Point Mutations in a Nanobody Directed at a Cyanobacterial Gamma-Glutamylcyclotransferase Family Protein

The target was a gamma-glutamylcyclotransferase family protein from Cyanophyceae.

Target sequence: MQPTTVVFVYGSLLRGGQYHSLLQGAEFLGTDSLNHIDLYSLGPYPMAVRGRNRLYGECYRIPLSLLPRLDELEDHPRVYERQWVQLDSGTFAWVYLGRPEQVQGCSLIPSGRWLVRDQSGA

Starting nanobody, numbered sequentially along the chain: QVQLQESGGGLVQAGGSLRLSCTTSGFTDDIAFVSWFRQAPGEEREFVGRISVLKGTTRYADSVKGRFTISRDNAKNTFYLQMNSLKTEDTAVYYCAAENGLGTTTYWGQGTQVTVSS

A model of the two together, with the target as the first chain:
Amino acid sequence: MQPTTVVFVYGSLLRGGQYHSLLQGAEFLGTDSLNHIDLYSLGPYPMAVRGRNRLYGECYRIPLSLLPRLDELEDHPRVYERQWVQLDSGTFAWVYLGRPEQVQGCSLIPSGRWLVRDQSGA
Amino acid sequence: QVQLQESGGGLVQAGGSLRLSCTTSGFTDDIAFVSWFRQAPGEEREFVGRISVLKGTTRYADSVKGRFTISRDNAKNTFYLQMNSLKTEDTAVYYCAAENGLGTTTYWGQGTQVTVSS
Repeated sequence: MQPTTVVFVYGSLLRGGQYHSLLQGAEFLGTDSLNHIDLYSLGPYPMAVRGRNRLYGECYRIPLSLLPRLDELEDHPRVYERQWVQLDSGTFAWVYLGRPEQVQGCSLIPSGRWLVRDQSGA
Repeated sequence: QVQLQESGGGLVQAGGSLRLSCTTSGFTDDIAFVSWFRQAPGEEREFVGRISVLKGTTRYADSVKGRFTISRDNAKNTFYLQMNSLKTEDTAVYYCAAENGLGTTTYWGQGTQVTVSS
């Protein structure tokens, strides 16, 4: 039995990101975006929250058994809450979102794109 | 060759405090957590707490929550376990460990003894 799910990633799990190896063997489904999401820099990693902008990222089909490990990495539900959303393409996916109070004082990334090559918090 | 070395253990009276250090080297990019475990004589190794390497978020066992704090130095080579309000049941060998993101590989230190006297 090998049930799967879909995850939309936008930070450390992106290609080139520090933890992308957790998605090794997962099926890459393509790039996608999610409307009404603001992306903030917390320094070496980002946090996306409900807002007015558009978040860009990557979709992967993963074994359902991997989801608890991703939950640990994201400290779900205490830090990031995993939510089931419909992406701009129409694809449904899990995404890890924070809360607006967690990004107070942080820098908005207006483009909605986390640049893994440039991981600075500046 | 991921290496971890604990230090700072010793004898302390109940109600007292100790800070343990875990000096690290050789971390690969896939290391996601540094965790503290403890083992009392005749007992199974017990999870104490952990810190995520990238995000610095912490999680603690219920038995130590509110009394123990994990932190990391600015150089990112050393992790600390601050133990306050120590109890005799905290007596154990304390180990730091490094875990990959998949949870499939764990690297262990050699341990440091903490003894809490009444």

Every structure and binding outcome described here came from computation, and none was measured experimentally.

1. The first round mutated leucine 102 to valine in CDR3 of the starting nanobody, which served as the initial reference. Leu102 had rested against the target's helical Leu22. The prediction suggested that the mutation might render the binder less potent, and it was not kept. The variant could not be placed reliably on the target, possibly because valine was too short to reach Leu22.

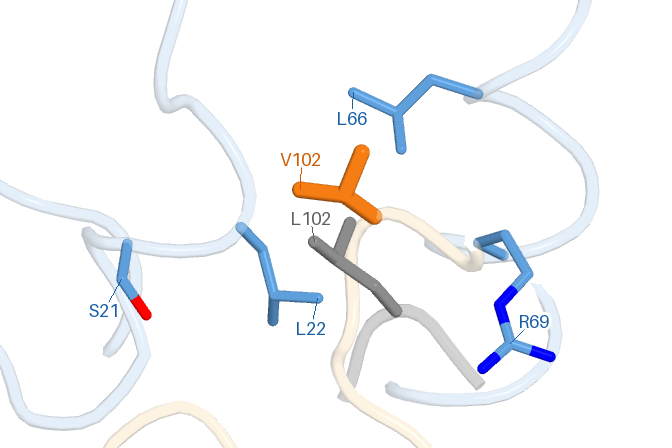
Leucine 102 to valine, with the old side chain in gray, the new one in orange, and target residues Ser21, Leu22, Leu66 and Arg69 in blue. These views use one predicted model apiece and draw its polar contacts as dashes; the text follows the consensus of the predictions, so the two can differ.

2. In CDR2, lysine 55 was mutated to leucine. The lysine had lain against the target's Tyr45 and Tyr80, with a backbone hydrogen bond to Tyr45 and a salt bridge to Glu74. The mutation rendered the binder more potent in the model, and this variant became the reference. Leu55 contacted Tyr45, Glu74 and Val79, suggesting that nonpolar packing suited this partly aromatic patch better than a charge pair. Elsewhere, the binder's Ile31 backbone gained a hydrogen bond to target Tyr19, Thr57 exchanged its contact with target Val79 for a hydrogen bond to Asp75, and Arg59 approached target Arg78.

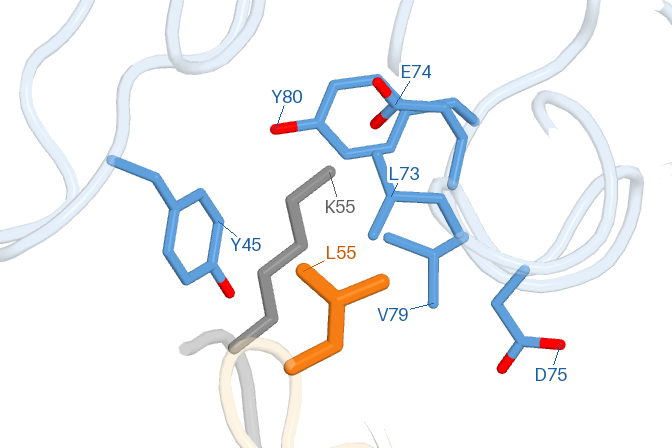
Lysine 55 to leucine, shown with target residues Tyr45, Glu74, Val79 and Tyr80.

3. Threonine 57, a CDR2 residue that touched and hydrogen-bonded to the target's Asp75, was mutated to tyrosine. Under this mutation, predicted affinity fell sharply, and threonine was retained. No dependable binding geometry emerged. Although both residues carry a hydroxyl, the tyrosine ring probably held it too far out and crowded the target loop.

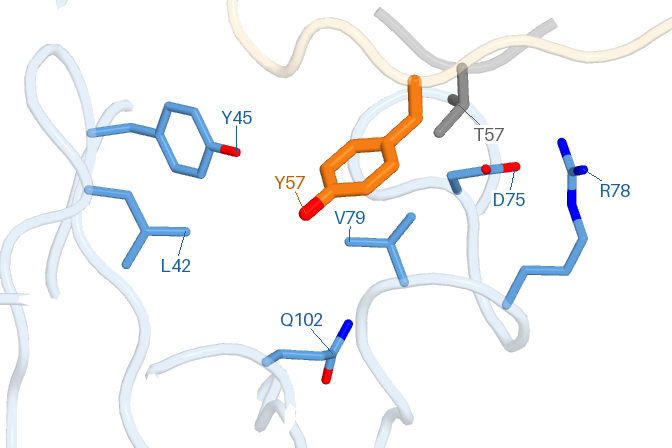
Threonine 57 to tyrosine, near the target's Tyr45, Asp75, Arg78 and Val79.

4. This round mutated arginine 59 to asparagine, at the end of CDR2. The arginine had formed a salt bridge with target Asp75 while lying close to the like-charged Arg78. Taken on its own, the mutation appeared to disfavor modelled binding strongly, and it was set aside. The resulting complex was uncertain, but losing the salt bridge plausibly outweighed any relief from repulsion.

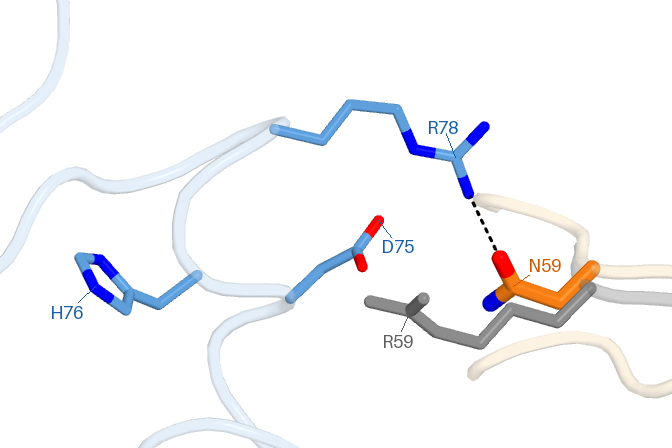
Arginine 59 to asparagine, beside target residues Asp75, His76 and Arg78.

5. In CDR1, aspartate 29, whose backbone hydrogen-bonded to the target's Gln18, was mutated to serine. When the variant was set against the reference, its computed binding was far inferior, so aspartate stayed. The nanobody had no well-defined position on the target. The earlier contact did not explain this, since serine can offer the same backbone bond.

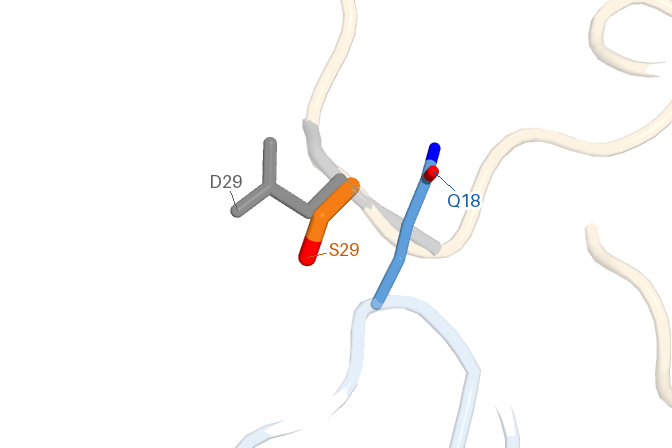
Aspartate 29 to serine, superimposed on the reference pose, with target Gln18.

6. Alanine 32 of CDR1, which sat against target Tyr19, was mutated to isoleucine. Against the reference, the variant roughly tied on predicted affinity and was not adopted. Ile32 contacted target Leu73 instead. The target's Arg69 gained a salt bridge with binder Glu99 and a backbone hydrogen bond from Asn100, but lost one from Leu102. Packing of binder Leu54 on target Pro44, and of Thr57 on Asp75, also lapsed, so gains and losses may have cancelled.

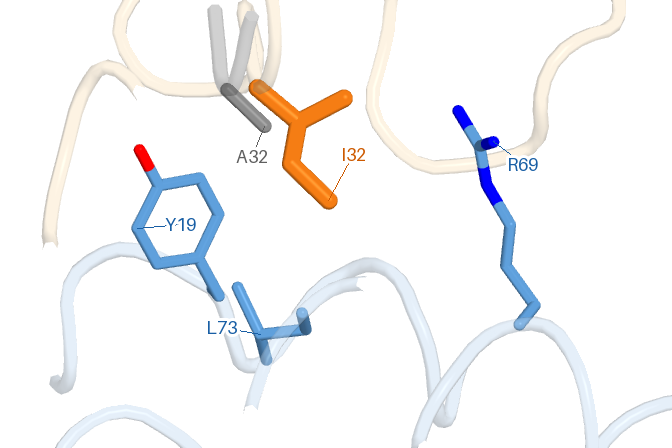
Alanine 32 to isoleucine, with the target's Tyr19, Arg69 and Leu73.

7. The neighboring phenylalanine 33, which leaned on Glu72 in a target helix, was mutated to aspartate. The calculation indicated that this might render the binder far less potent, and the reference stood. No trustworthy arrangement of the complex was obtained. The likely cost was the removal of a broad ring surface, perhaps compounded by placing a negative charge beside a glutamate.

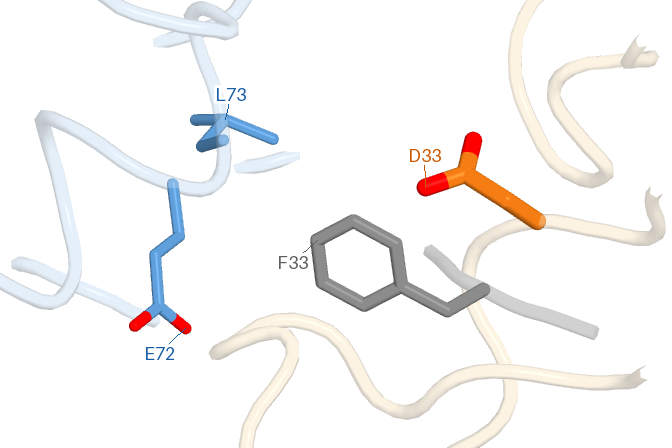
Phenylalanine 33 to aspartate, next to target Glu72 and Leu73.

8. Leucine 54 in CDR2, in contact with the target loop residues Tyr19, Pro44 and Tyr45, was mutated to valine. This rendered the binder neither appreciably more nor less potent in the prediction, and leucine remained. Val54 lost Pro44 but still reached both tyrosines, which suggested that the aromatic contacts mattered more than the proline.

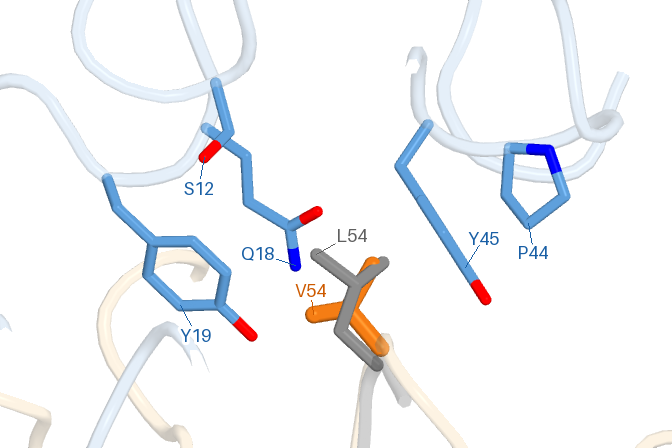
Leucine 54 to valine, among target residues Gln18, Tyr19, Pro44 and Tyr45.

9. Arginine 59 of the binder, paired with target Asp75 and close to Arg78, was mutated to glutamate. Under this charge reversal, computed affinity dropped steeply, and arginine was kept. The new contacts could not be assigned with confidence. Glutamate might have attracted Arg78 but would have repelled Asp75, and together with the asparagine result this pointed to Asp75 as the more important partner.

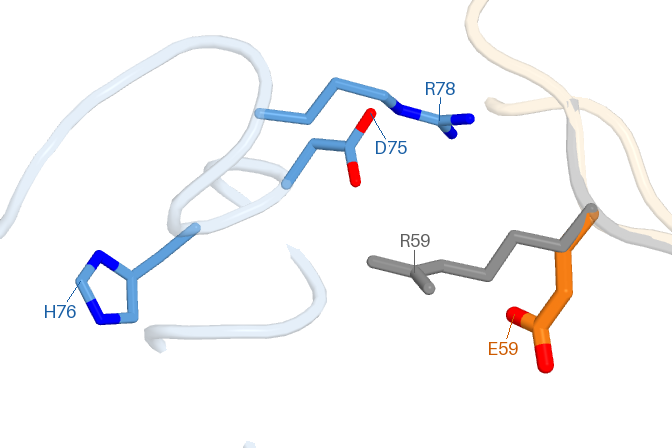
Arginine 59 to glutamate, overlaid on the reference pose, with target Asp75, His76 and Arg78.

10. Threonine 57 of the binder, still touching and hydrogen-bonded to target Asp75, was mutated to serine. By itself, the mutation appeared to favor binding in the model, and it was carried into the reference. Ser57 kept the hydrogen bond without pressing on Asp75, while binder Leu55 gained contact with target Tyr80. Given the tyrosine result, the site seemed to prefer a hydroxyl on the smallest possible side chain.

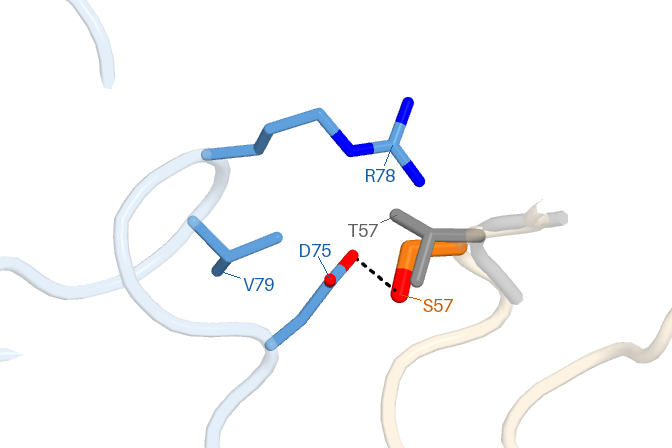
Threonine 57 to serine, with the target's Asp75, Arg78 and Val79.

11. The binder's leucine 55, now nestled among target Tyr45, Glu74, Val79 and Tyr80, was mutated to valine. Compared with the reference, the variant's predicted binding proved much inferior, and leucine was retained. Its mode of binding was unresolved. Nonpolar character alone seemed insufficient here, as the shorter, beta-branched valine probably could not span the patch that leucine covered.

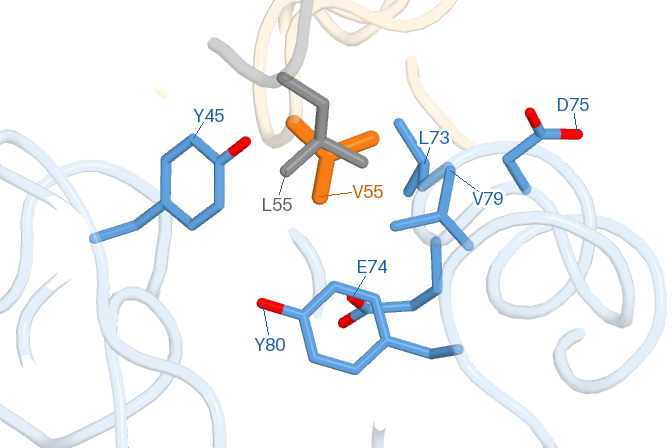
Leucine 55 to valine, shown with target Tyr45, Glu74, Val79 and Tyr80.

12. This round mutated phenylalanine 33 to threonine, replacing the CDR1 ring that lay against target Glu72. The variant lost heavily to the reference on modelled affinity and was discarded. It yielded no credible docked structure. Because threonine is uncharged, the missing ring offered a simpler explanation for both this and the aspartate result than repulsion did.

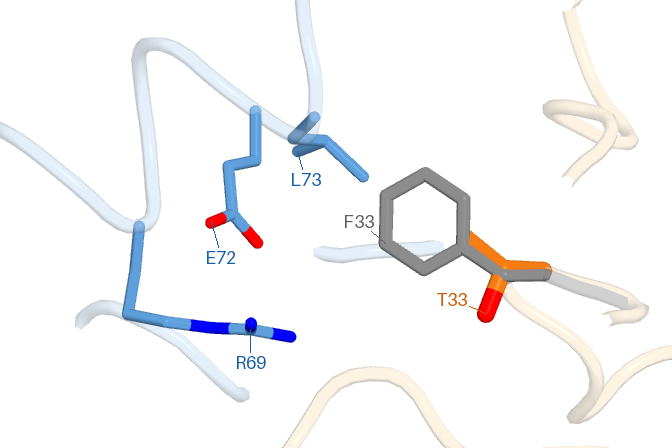
Phenylalanine 33 to threonine, placed on the reference pose, with target Arg69, Glu72 and Leu73.

13. Arginine 50 in CDR2, which formed a salt bridge with the target's Glu72, was mutated to tyrosine. The model suggested that this might leave the binder much less potent, so arginine stayed. The variant's orientation on the target was uncertain. A neutral, rigid ring presumably could not replace a flexible cation opposite this acidic residue.

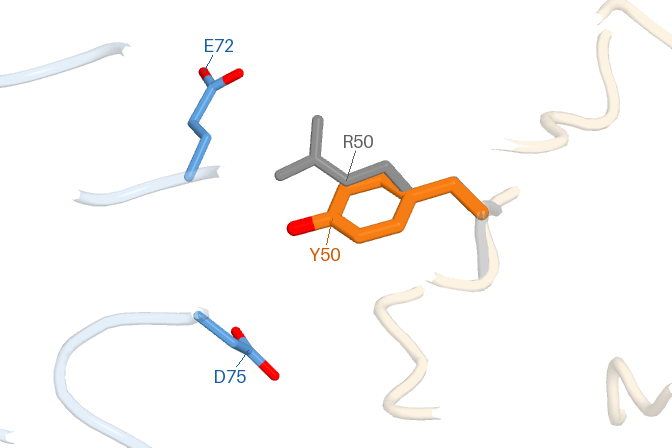
Arginine 50 to tyrosine, superimposed on the reference pose, with target Glu72 and Asp75.

14. Serine 52, a CDR2 residue with no persistent target contact, was mutated to asparagine. The mutation rendered the binder more potent by prediction, and the variant became the reference. Asn52 hydrogen-bonded to the backbone of target Leu73, and binder Glu99 gained a salt bridge with target Arg69. The longer amide side chain probably crossed a gap that serine could not.

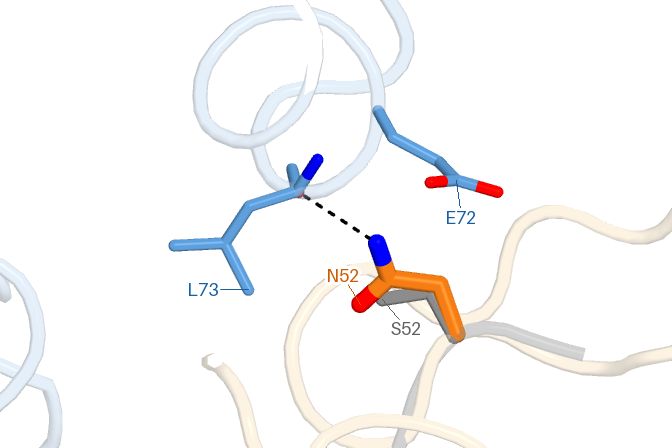
Serine 52 to asparagine, beside the target's Glu72 and Leu73.

15. Two mutations were made together, aspartate 29 to serine in CDR1 and glycine 101 to valine in CDR3. The original residues had made backbone hydrogen bonds to target Gln18 and Arg69, respectively. Under the pair, predicted affinity rose, and both entered the reference. Both bonds persisted, and Val101 added contacts with target Tyr19, Leu22 and Leu73. Covering this hydrophobic patch was a plausible cause, but the valine was never tested alone, and the serine had been unfavorable alone in an earlier background, so neither could be credited separately.

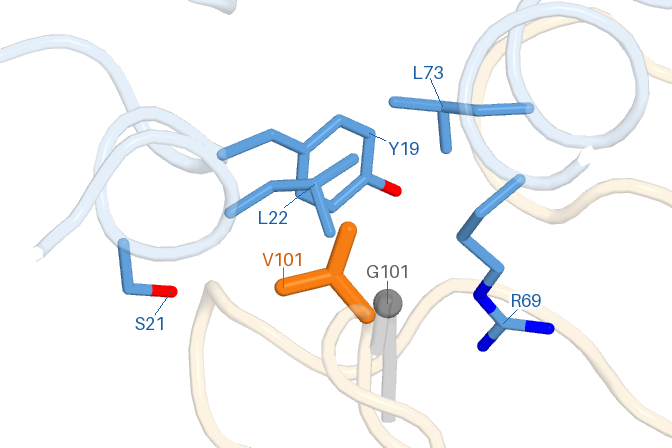
Glycine 101 to valine, among target residues Tyr19, Leu22, Arg69 and Leu73.

16. The binder's new serine 29, bonded through its backbone to target Gln18, was mutated to threonine. In isolation, the mutation appeared about neutral for computed binding, and serine remained. Thr29 made the same bond, and its added methyl group apparently contributed little.

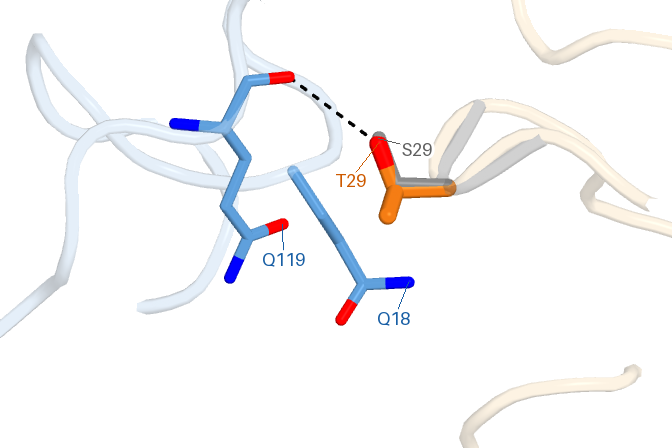
Serine 29 to threonine, with target Gln18 and Gln119.

17. Phenylalanine 33 of the binder, still resting on target Glu72, was mutated to tyrosine. Set against the reference, the variant was practically indistinguishable in predicted binding, and phenylalanine was kept. Tyr33 touched both Glu72 and Leu73 and hydrogen-bonded to the Leu73 backbone. Meanwhile, target Arg69 lost its bonds with binder Glu99 and Asn100 and gained one with the Leu102 backbone. Preserving the aromatic ring probably mattered most, with the polar changes offsetting one another.

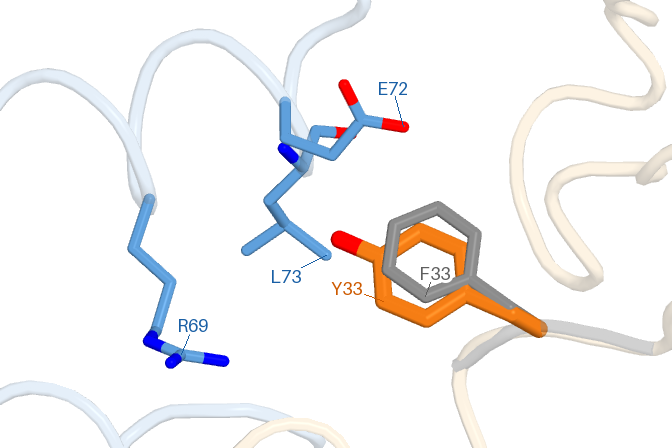
Phenylalanine 33 to tyrosine, with the target's Arg69, Glu72 and Leu73.

The best design overall was that of round 15, which combined aspartate 29 to serine, serine 52 to asparagine, lysine 55 to leucine, threonine 57 to serine and glycine 101 to valine. It was predicted to bind far better than the starting nanobody, and its interface was modelled with confidence.

Final sequence: QVQLQESGGGLVQAGGSLRLSCTTSGFTSDIAFVSWFRQAPGEEREFVGRINVLLGSTRYADSVKGRFTISRDNAKNTFYLQMNSLKTEDTAVYYCAAENVLGTTTYWGQGTQVTVSS

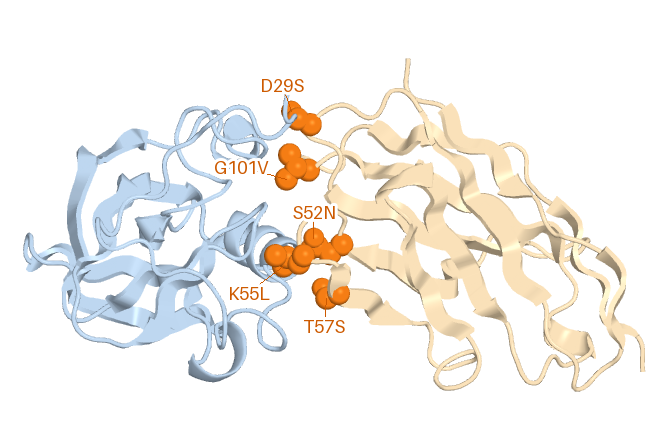
The final complex, with the target in pale blue, the binder in pale orange, and side chains that differ from the start as orange spheres.

Overall, the predictions favored a binder that covered two nonpolar patches on the target. Leucine at position 55 suited the one formed by Tyr45, Val79 and Tyr80, with leucine or valine at 54 bridging to Tyr19. Valine at 101, assessed only alongside Ser29, occupied the patch of Tyr19, Leu22 and Leu73, supported by leucine at 102. Along the target's acidic stretch, the preferred binder residues were arginines at 50 and 59, near Glu72 and Asp75, an aromatic ring at 33, asparagine at 52 to reach the Leu73 backbone, and serine at 57 to bond with Asp75. Position 32 tolerated alanine or isoleucine, and position 29 accepted serine or threonine in the final background. The predictions argued against shortening Leu55 or Leu102, removing the ring at 33, replacing either arginine with a neutral or acidic residue, and adding bulk at 57.